# A minibinder interface with Nodulation protein L

Nodulation protein L is a bacterial protein, and the target used here may represent one domain of it. The site combined a loop and helix bearing Ile35, Lys37 and Arg40, a mixed surface around Asn53, Glu57 and Tyr75, and a largely nonpolar patch around Phe95 and Trp130. A 65-residue minibinder met it mainly through its N-terminal loop and first helix. All structures and effects on binding came from prediction, and none from experiment.

Target sequence: MIAGDYYNAGDVTLVKDRRRAKNLLHRLNITEYRITKKAREIIKELIPDAGANLYIEPPFHCDYGYNISCGENVYFNVNCVVLDCAPVIIGSNVFFAPGVHLYTATHPLEAELRRTLESALPITIGNDCWIGGNTVICPGITIGKGCVIGAGSVVTKDIPENSLAVGNPAKVIRKLNQ

Starting binder: SDDDDELPLEEQANILMMRFMNYAFTQGLPPTREIVLALVEKYGDEYSPELKQAIVRHINEWFAQ

A model of the two together, with the target as the first chain:
């Protein structure tokens, strides 16, 4: 997939890749509420480009897994969704509260193209970010390091480093001292 | 057995530290050392004394940076 260009989500290779992720996610999402080697191994297989200590509280969903990368000490709370049709690049020490959605994928506005095509733009989240519950981060967004995003936000524009942003659409309401 | 599927103590402690920090944040509490430690004391009785002590050590190390 090339970021920003339209592509056919029904391509046989992409369908097989999503099926691979779905099978791993099923195994992860039925694990017991214990911190286990099995859960760790499933997470490592799902997201091979993760740094040390990535943990995901089930349930979780992503489209591919292999387009997600992160640094160390990244934590996803329950019900997070990462549509990694384009790269999702996460730094170190990043905490996602419950129900955070990272959407790289969108469809063309033209109805004819929407039937077969979608496009994807990468998402980048810098080090030391806290993403509040039920936040939606839209395609192509960069969140700078040291940000806090308030719960229920819809982030439609880049957030500069060391900012507190809230709302729908999210707006920077204060600079943070990191 | 349970032992075969159990992560090493220090790995469990790191994950549980992150869980407690995220819980504080999710509840609208600042995830400060004091608040996170208070949550471990309030909710940590299900862990062995050795694991609970390791969690506390990881929290202290995190906030010392």
């Amino acid at each position: 997939m090339i970021a920003g260009d339209y592509y056919n989500a029904g391509d046989v290779t992409l369908v097989k890749d999503r099926r691979r992720a779905k099978n791993l996610l099923h195994r992860l999402n039925i694990t017991e509420y214990r911190i286990t080697k099995k859960a760790r191994e499933i997470i490592k297989e799902l997201i091979p480009d993760a740094g040390a200590n990535l943990y995901i509280e089930p349930p979780f969903h992503c489209d591919y897994g292999y387009n997600i990368s992160c640094g160390e000490n990244v934590y996803f709370n329950v019900n997070c969704v990462v549509l990694d049709c384009a790269p999702v690049i996460i730094g170190s020490n990043v905490f996602f509260a419950p129900g955070v959605h990272l959407y790289t994928a969108t469809h063309p506005l033209e109805a004819e193209l929407r039937r077969t095509l979608e496009s994807a733009l990468p998402i980048t989240i810098g080090n030391d970010c806290w993403i509040g519950g039920n936040t939606v981060i839209c395609p192509g967004i960069t969140i700078g390091k040291g940000c806090v995003i308030g719960a229920g936000s819809v982030v439609t524009k880049d957030i500069p480093e060391n900012s507190l942003a809230v709302g729908n659409p999210a707006k920077v309401i204060r600079k943070l001292n990191q | 057995s349970d032992d075969d599927d159990e992560l090493p103590l220090e790995e469990q402690a790191n994950i549980l530290m992150m869980r407690f920090m995220n819980y504080a944040f999710t509840q609208g509490l600042p995830p400060t050392r004091e608040i996170v430690l208070a949550l471990v004391e309030k909710y940590g009785d299900e862990y062995s004394p050795e694991l609970k002590q390791a969690i506390v050590r990881h929290i202290n190390e995190w906030f010392a940076q």

A script chose the mutations, and each trial was built on and compared with the running best.

## The N-terminal loop and helix 1

In trial 1, Leu7Trp was expected to reduce affinity sharply. The binder's Leu7 had nestled against target Ile35, Thr36, Lys37 and Arg40, whereas the variant could not be placed reliably. The indole may have been too bulky for this space.

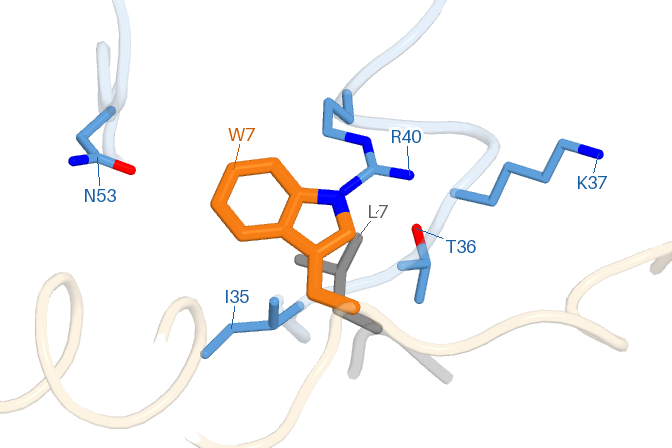
Leu7Trp beside target Ile35, Thr36, Lys37 and Arg40, with the old side chain in gray, the new one in orange and target residues in blue. Here and below, any dashes link polar atoms that lie close in one sampled model; some don't hold up in repeat predictions, and the text doesn't count them.

Trial 2 combined Glu6Arg and Glu11Tyr, with a large expected reduction in affinity. Glu6 had only grazed target Lys37, while Glu11 had formed a salt bridge with Arg40. No dependable binding mode emerged. Removing acids beside this basic patch was a plausible cause, although neither mutation was tested alone.

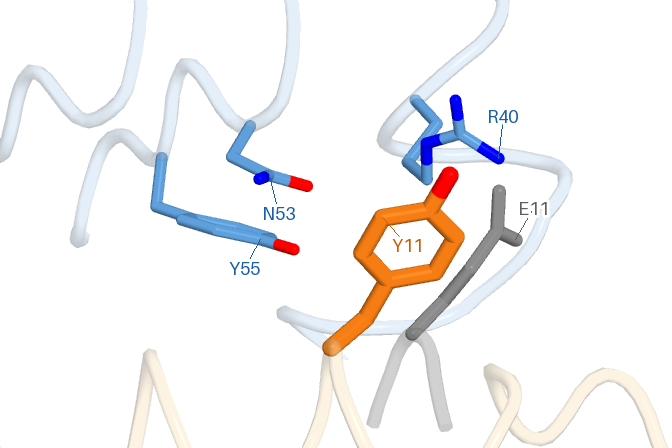
Glu11Tyr near target Arg40, Asn53 and Tyr55.

Met21Phe and Phe25Met, paired in trial 3, were expected to reduce affinity. Phe21 kept contact with target Phe95 and added Trp130. Phe25, however, had reached Ala97, Trp130, Ile131, Gly132 and Val148, whereas Met25 met only Phe95 and Trp130. Moving the ring apparently left that recess underfilled.

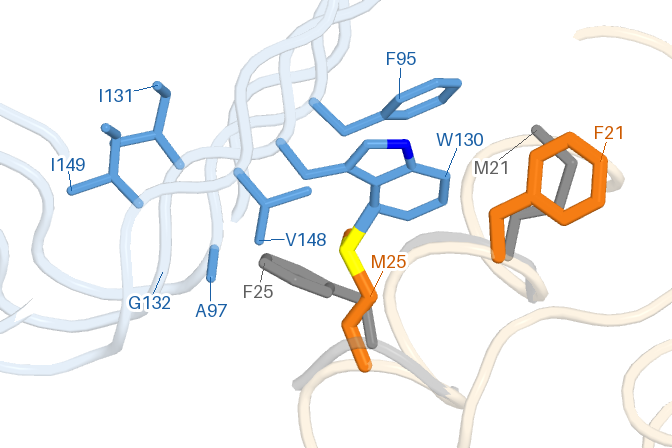
Phe25Met and Met21Phe among target Phe95, Ala97, Trp130 and Val148.

Asp5Gln, in trial 4, was expected to leave affinity essentially unchanged. The backbone hydrogen bond to target Lys37 persisted, but the side chain turned from Thr36 and Lys38 toward Lys37. The binder's Asp4 shifted the other way, bonding to Thr36 and the Lys38 backbone, which may have compensated.

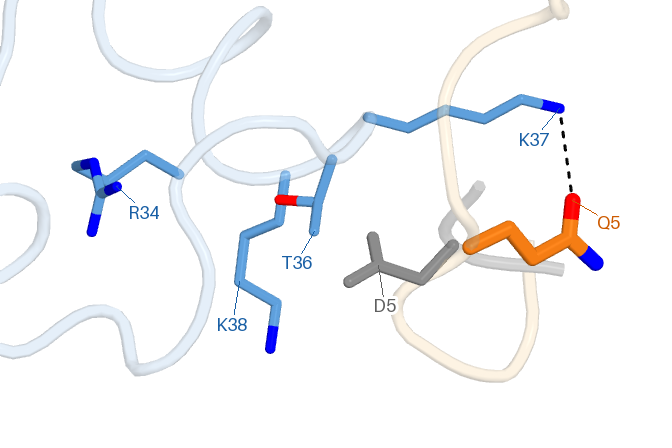
Asp5Gln beside target Thr36, Lys37 and Lys38.

Trial 5 introduced Leu7Met and Leu16Val, which together were expected to reduce affinity. Met7 retained the leucine's partners, but the shorter Val16 scarcely reached target Ile35, against which Leu16 had rested. Binder Thr26 gained contact with Ala97. Poorer coverage of Ile35 could explain the result, though the methionine may also have contributed.

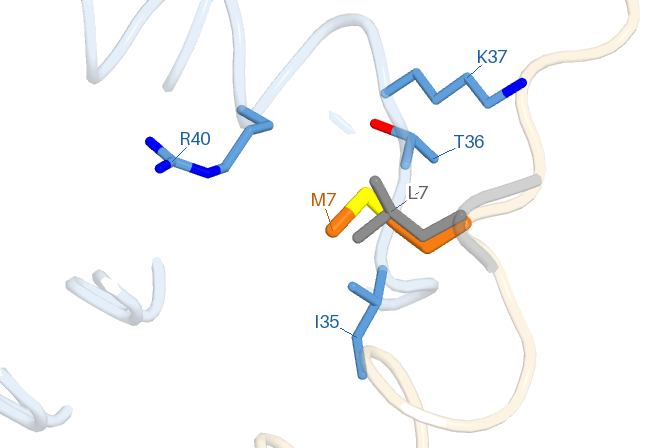
Leu7Met against target Ile35, Thr36, Lys37 and Arg40.

## Around Arg40 and Asn73 of the target

In trial 6, Glu11Asp with Asn14His was expected to enhance affinity, and this design became the running best. Asp11 preserved the salt bridge to target Arg40 with a shorter side chain. His14 lay against Asn53, as the asparagine had, and added a hydrogen bond to Asn73. Either that bond or a less flexible salt bridge could have helped.

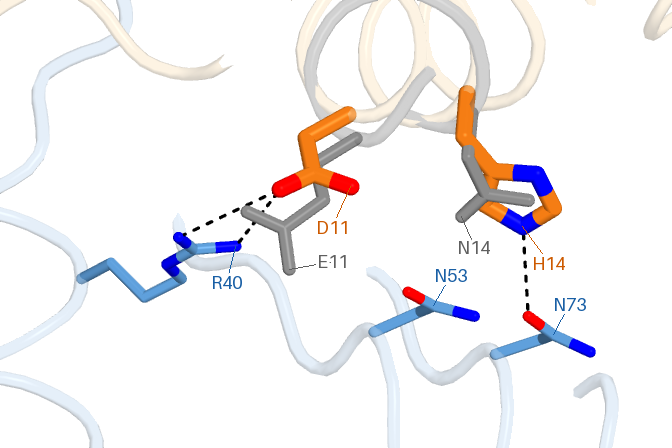
Asn14His and Glu11Asp with target Arg40, Asn53 and Asn73.

No appreciable change in affinity was expected from Gln65Arg in trial 7. The terminal glutamine had no lasting target contact, and arginine merely brushed Asn73 and Asn93, probably too lightly to matter. Gln65 was retained.

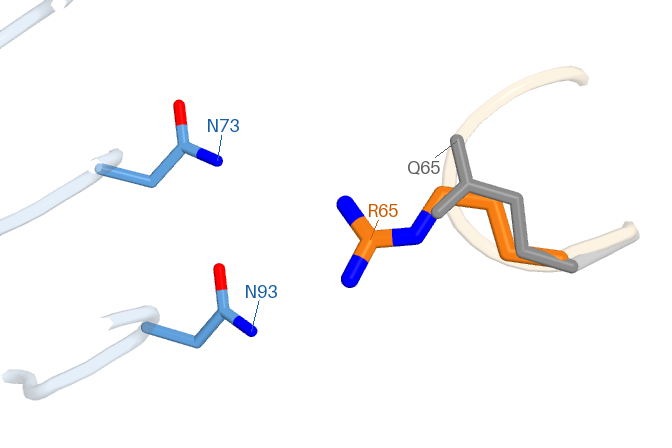
Gln65Arg near target Asn73 and Asn93.

## The aromatic surfaces facing helix 1

Phe25Tyr, in trial 8, was expected to reduce affinity. Tyrosine hydrogen-bonded to the backbone of target Gly132 and Ile149 but lost contact with Ile131. Elsewhere, binder Met21 lost the Trp130 contact it had in the running best, and His14 gained a bond to Asn53. The new bonds seemingly did not repay burying a hydroxyl and disturbing the nonpolar fit.

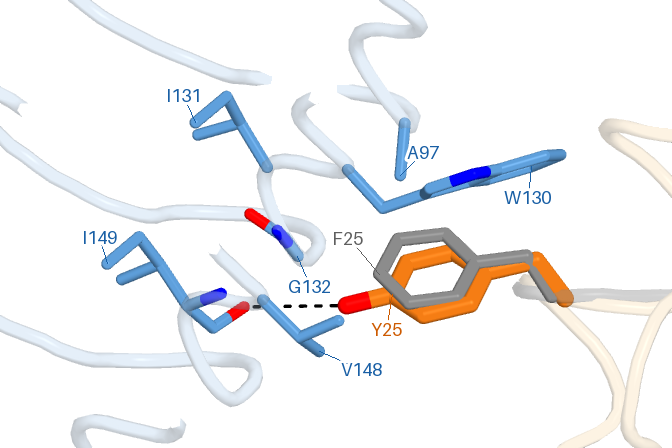
Tyrosine replacing Phe25 among target Trp130, Ile131, Gly132, Val148 and Ile149.

Trial 9 tested Ile15Phe, with expected affinity remaining about level. The ring kept target Ile35 and Tyr55 and extended to Glu57 and Tyr75, while binder His14 gained a hydrogen bond to Tyr55 and Asp5 one to Thr36. However, Leu16 lost Ile35 and Met18 lost Asn53. Gains and losses appeared to cancel, and Ile15 stayed.

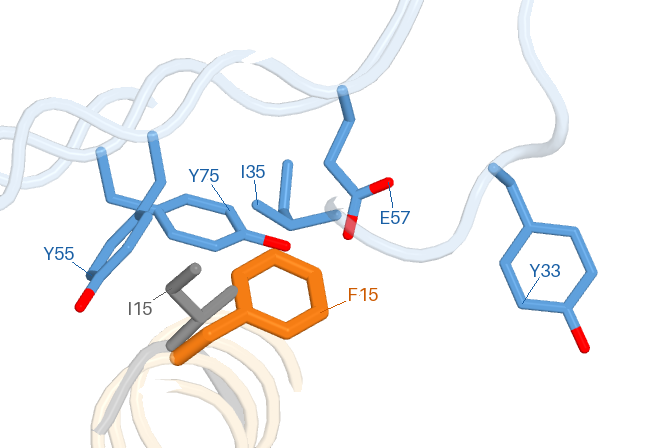
Ile15Phe among target Ile35, Tyr55, Glu57 and Tyr75.

Asn22Ser was expected to enhance affinity in trial 10 and was carried into the running best. Serine kept the contact with target Tyr75 and a hydrogen bond to Asn77, but gave up close packing with Asn77 and a bond to the Phe96 backbone. The contacts alone did not explain the gain; a smaller polar group may have eased crowding.

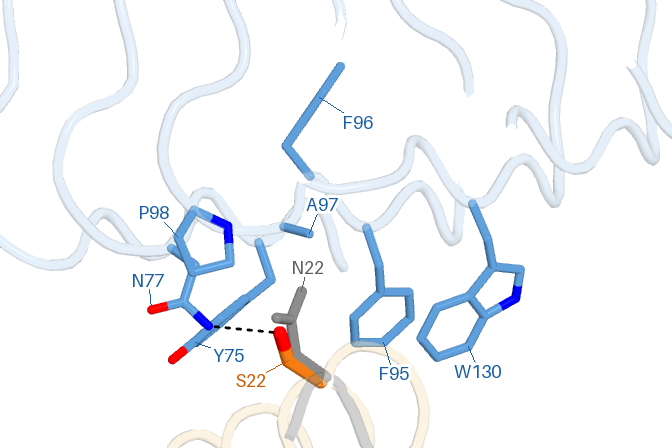
Asn22Ser near target Tyr75, Asn77 and Phe96.

## The Ile35 and Tyr75 surfaces of the target

In trial 11, Leu7Asn was expected to reduce affinity greatly. With an amide replacing the leucine beside target Ile35, Thr36, Lys37 and Arg40, the binder's placement became uncertain. Since asparagine is close to leucine in size, this suggested a need for nonpolar character.

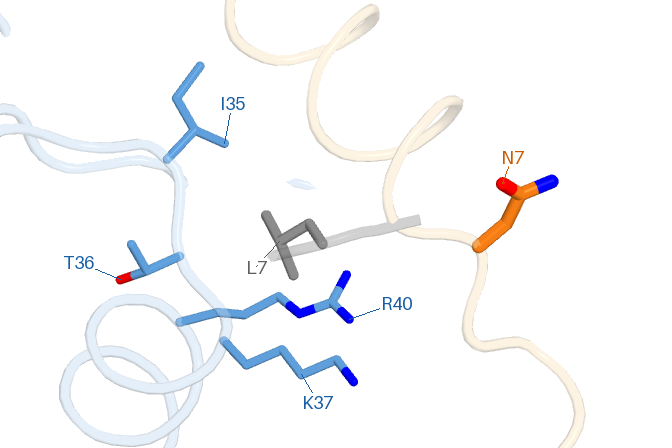
Leu7Asn, overlaid on the earlier design's pose, beside target Ile35, Thr36, Lys37 and Arg40.

A steep reduction in affinity was expected from Leu7Ser and Arg19Ile in trial 12. No reliable complex was obtained. Serine offered little of leucine's nonpolar surface, and isoleucine could not reproduce the salt bridge from Arg19 to target Glu57. Either loss might have sufficed.

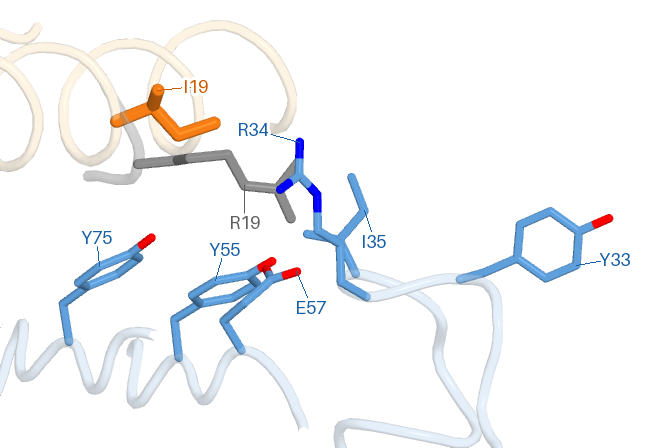
Arg19Ile near target Tyr55, Glu57 and Tyr75.

Trial 13 paired Pro8Tyr with Met18Thr and was expected to reduce affinity severely. Pro8 had just skimmed target Arg40, while Met18 had spanned Asn53, Asn73, Tyr75 and Phe95. The variant found no convincing position. Threonine was probably too short to fill that space, though losing proline could also have loosened the loop.

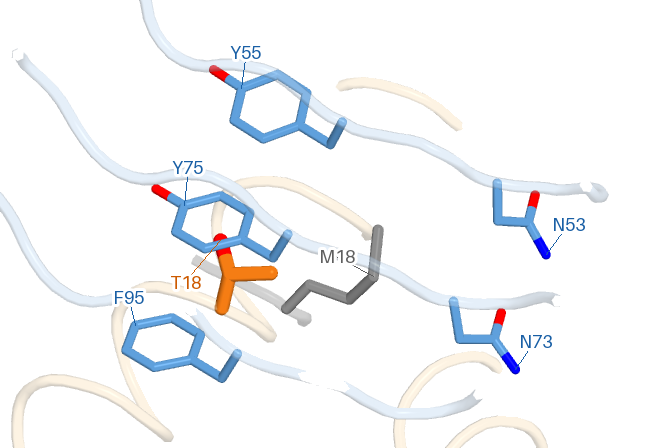
Met18Thr among target Asn53, Asn73, Tyr75 and Phe95.

Arg19Tyr and Pro31Arg, in trial 14, were expected to reduce affinity substantially. Tyr19 still lay against target Tyr75 but lost the salt bridge to Glu57. Arg31 touched Trp130, as proline had, while binder Met21 lost that contact. The missing charge pair was a likely contributor, but its effect could not be separated from the loop mutation.

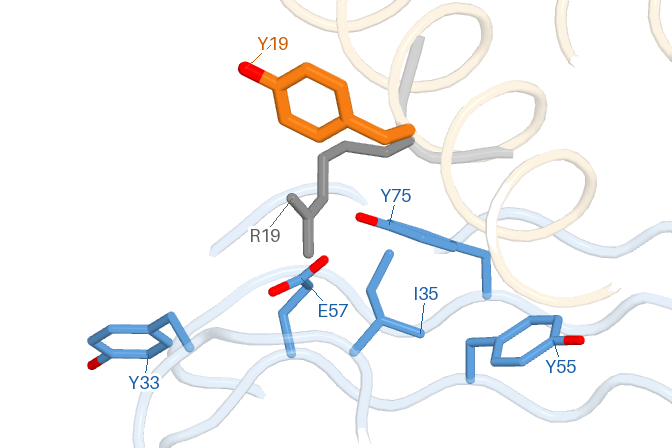
Arg19Tyr near target Ile35, Glu57 and Tyr75.

For Leu7Asn with Leu16Glu, in trial 15, the expected reduction in affinity was large. Both leucines had covered target Ile35, and their polar replacements left the binding mode unresolved. Leu7Asn alone had already done this, so the cost of Glu16 remained unknown.

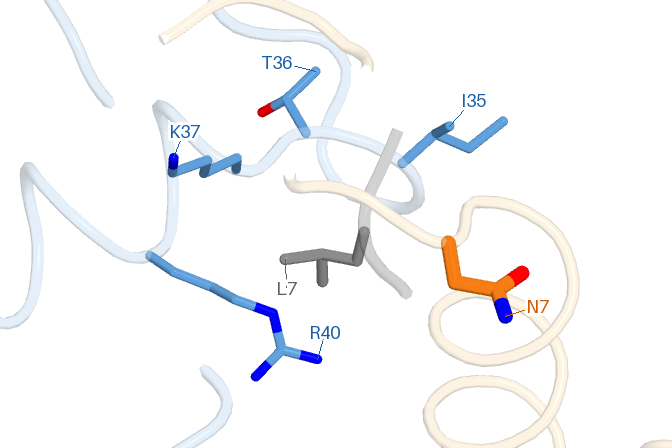
Leu7Asn beside target Ile35, Thr36, Lys37 and Arg40.

## The whole interface

The best design overall came from trial 10 and carried Glu11Asp, Asn14His and Asn22Ser. Its interface was confidently modelled, and it was expected to have much higher affinity than the starting binder.

Final binder: SDDDDELPLEDQAHILMMRFMSYAFTQGLPPTREIVLALVEKYGDEYSPELKQAIVRHINEWFAQ

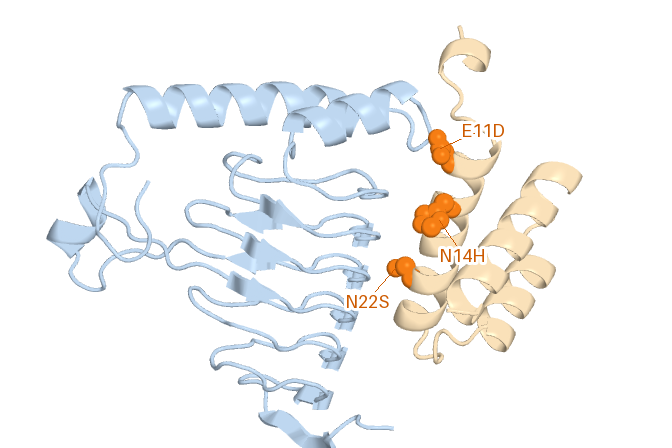
The final complex, with the target in pale blue, the binder in pale orange and side chains differing from the start as orange spheres.

The predictions favored a binder with well-fitted nonpolar side chains: leucine at position 7 beside target Ile35, and phenylalanine at 25 beside Trp130 and Val148. Ile15 and Leu16 also covered Ile35, and Met18, Met21 and Trp62 met Phe95. Among polar residues, they favored an acid at binder position 11 facing Arg40, together with histidine at 14 near Asn73, as well as arginine at 19 facing Glu57 and a small serine at 22 bonding to Asn77. The evidence for positions 11, 14, 16, 18, 19 and 21 came only from paired mutations. Positions 5, 15 and 65 tolerated the substitutions tried.

The predictions argued against bulky or polar residues at position 7, a hydroxyl on the ring at 25 and, less directly, shortening positions 16 or 18 or removing either salt bridge. Extra contacts alone did not ensure higher predicted affinity.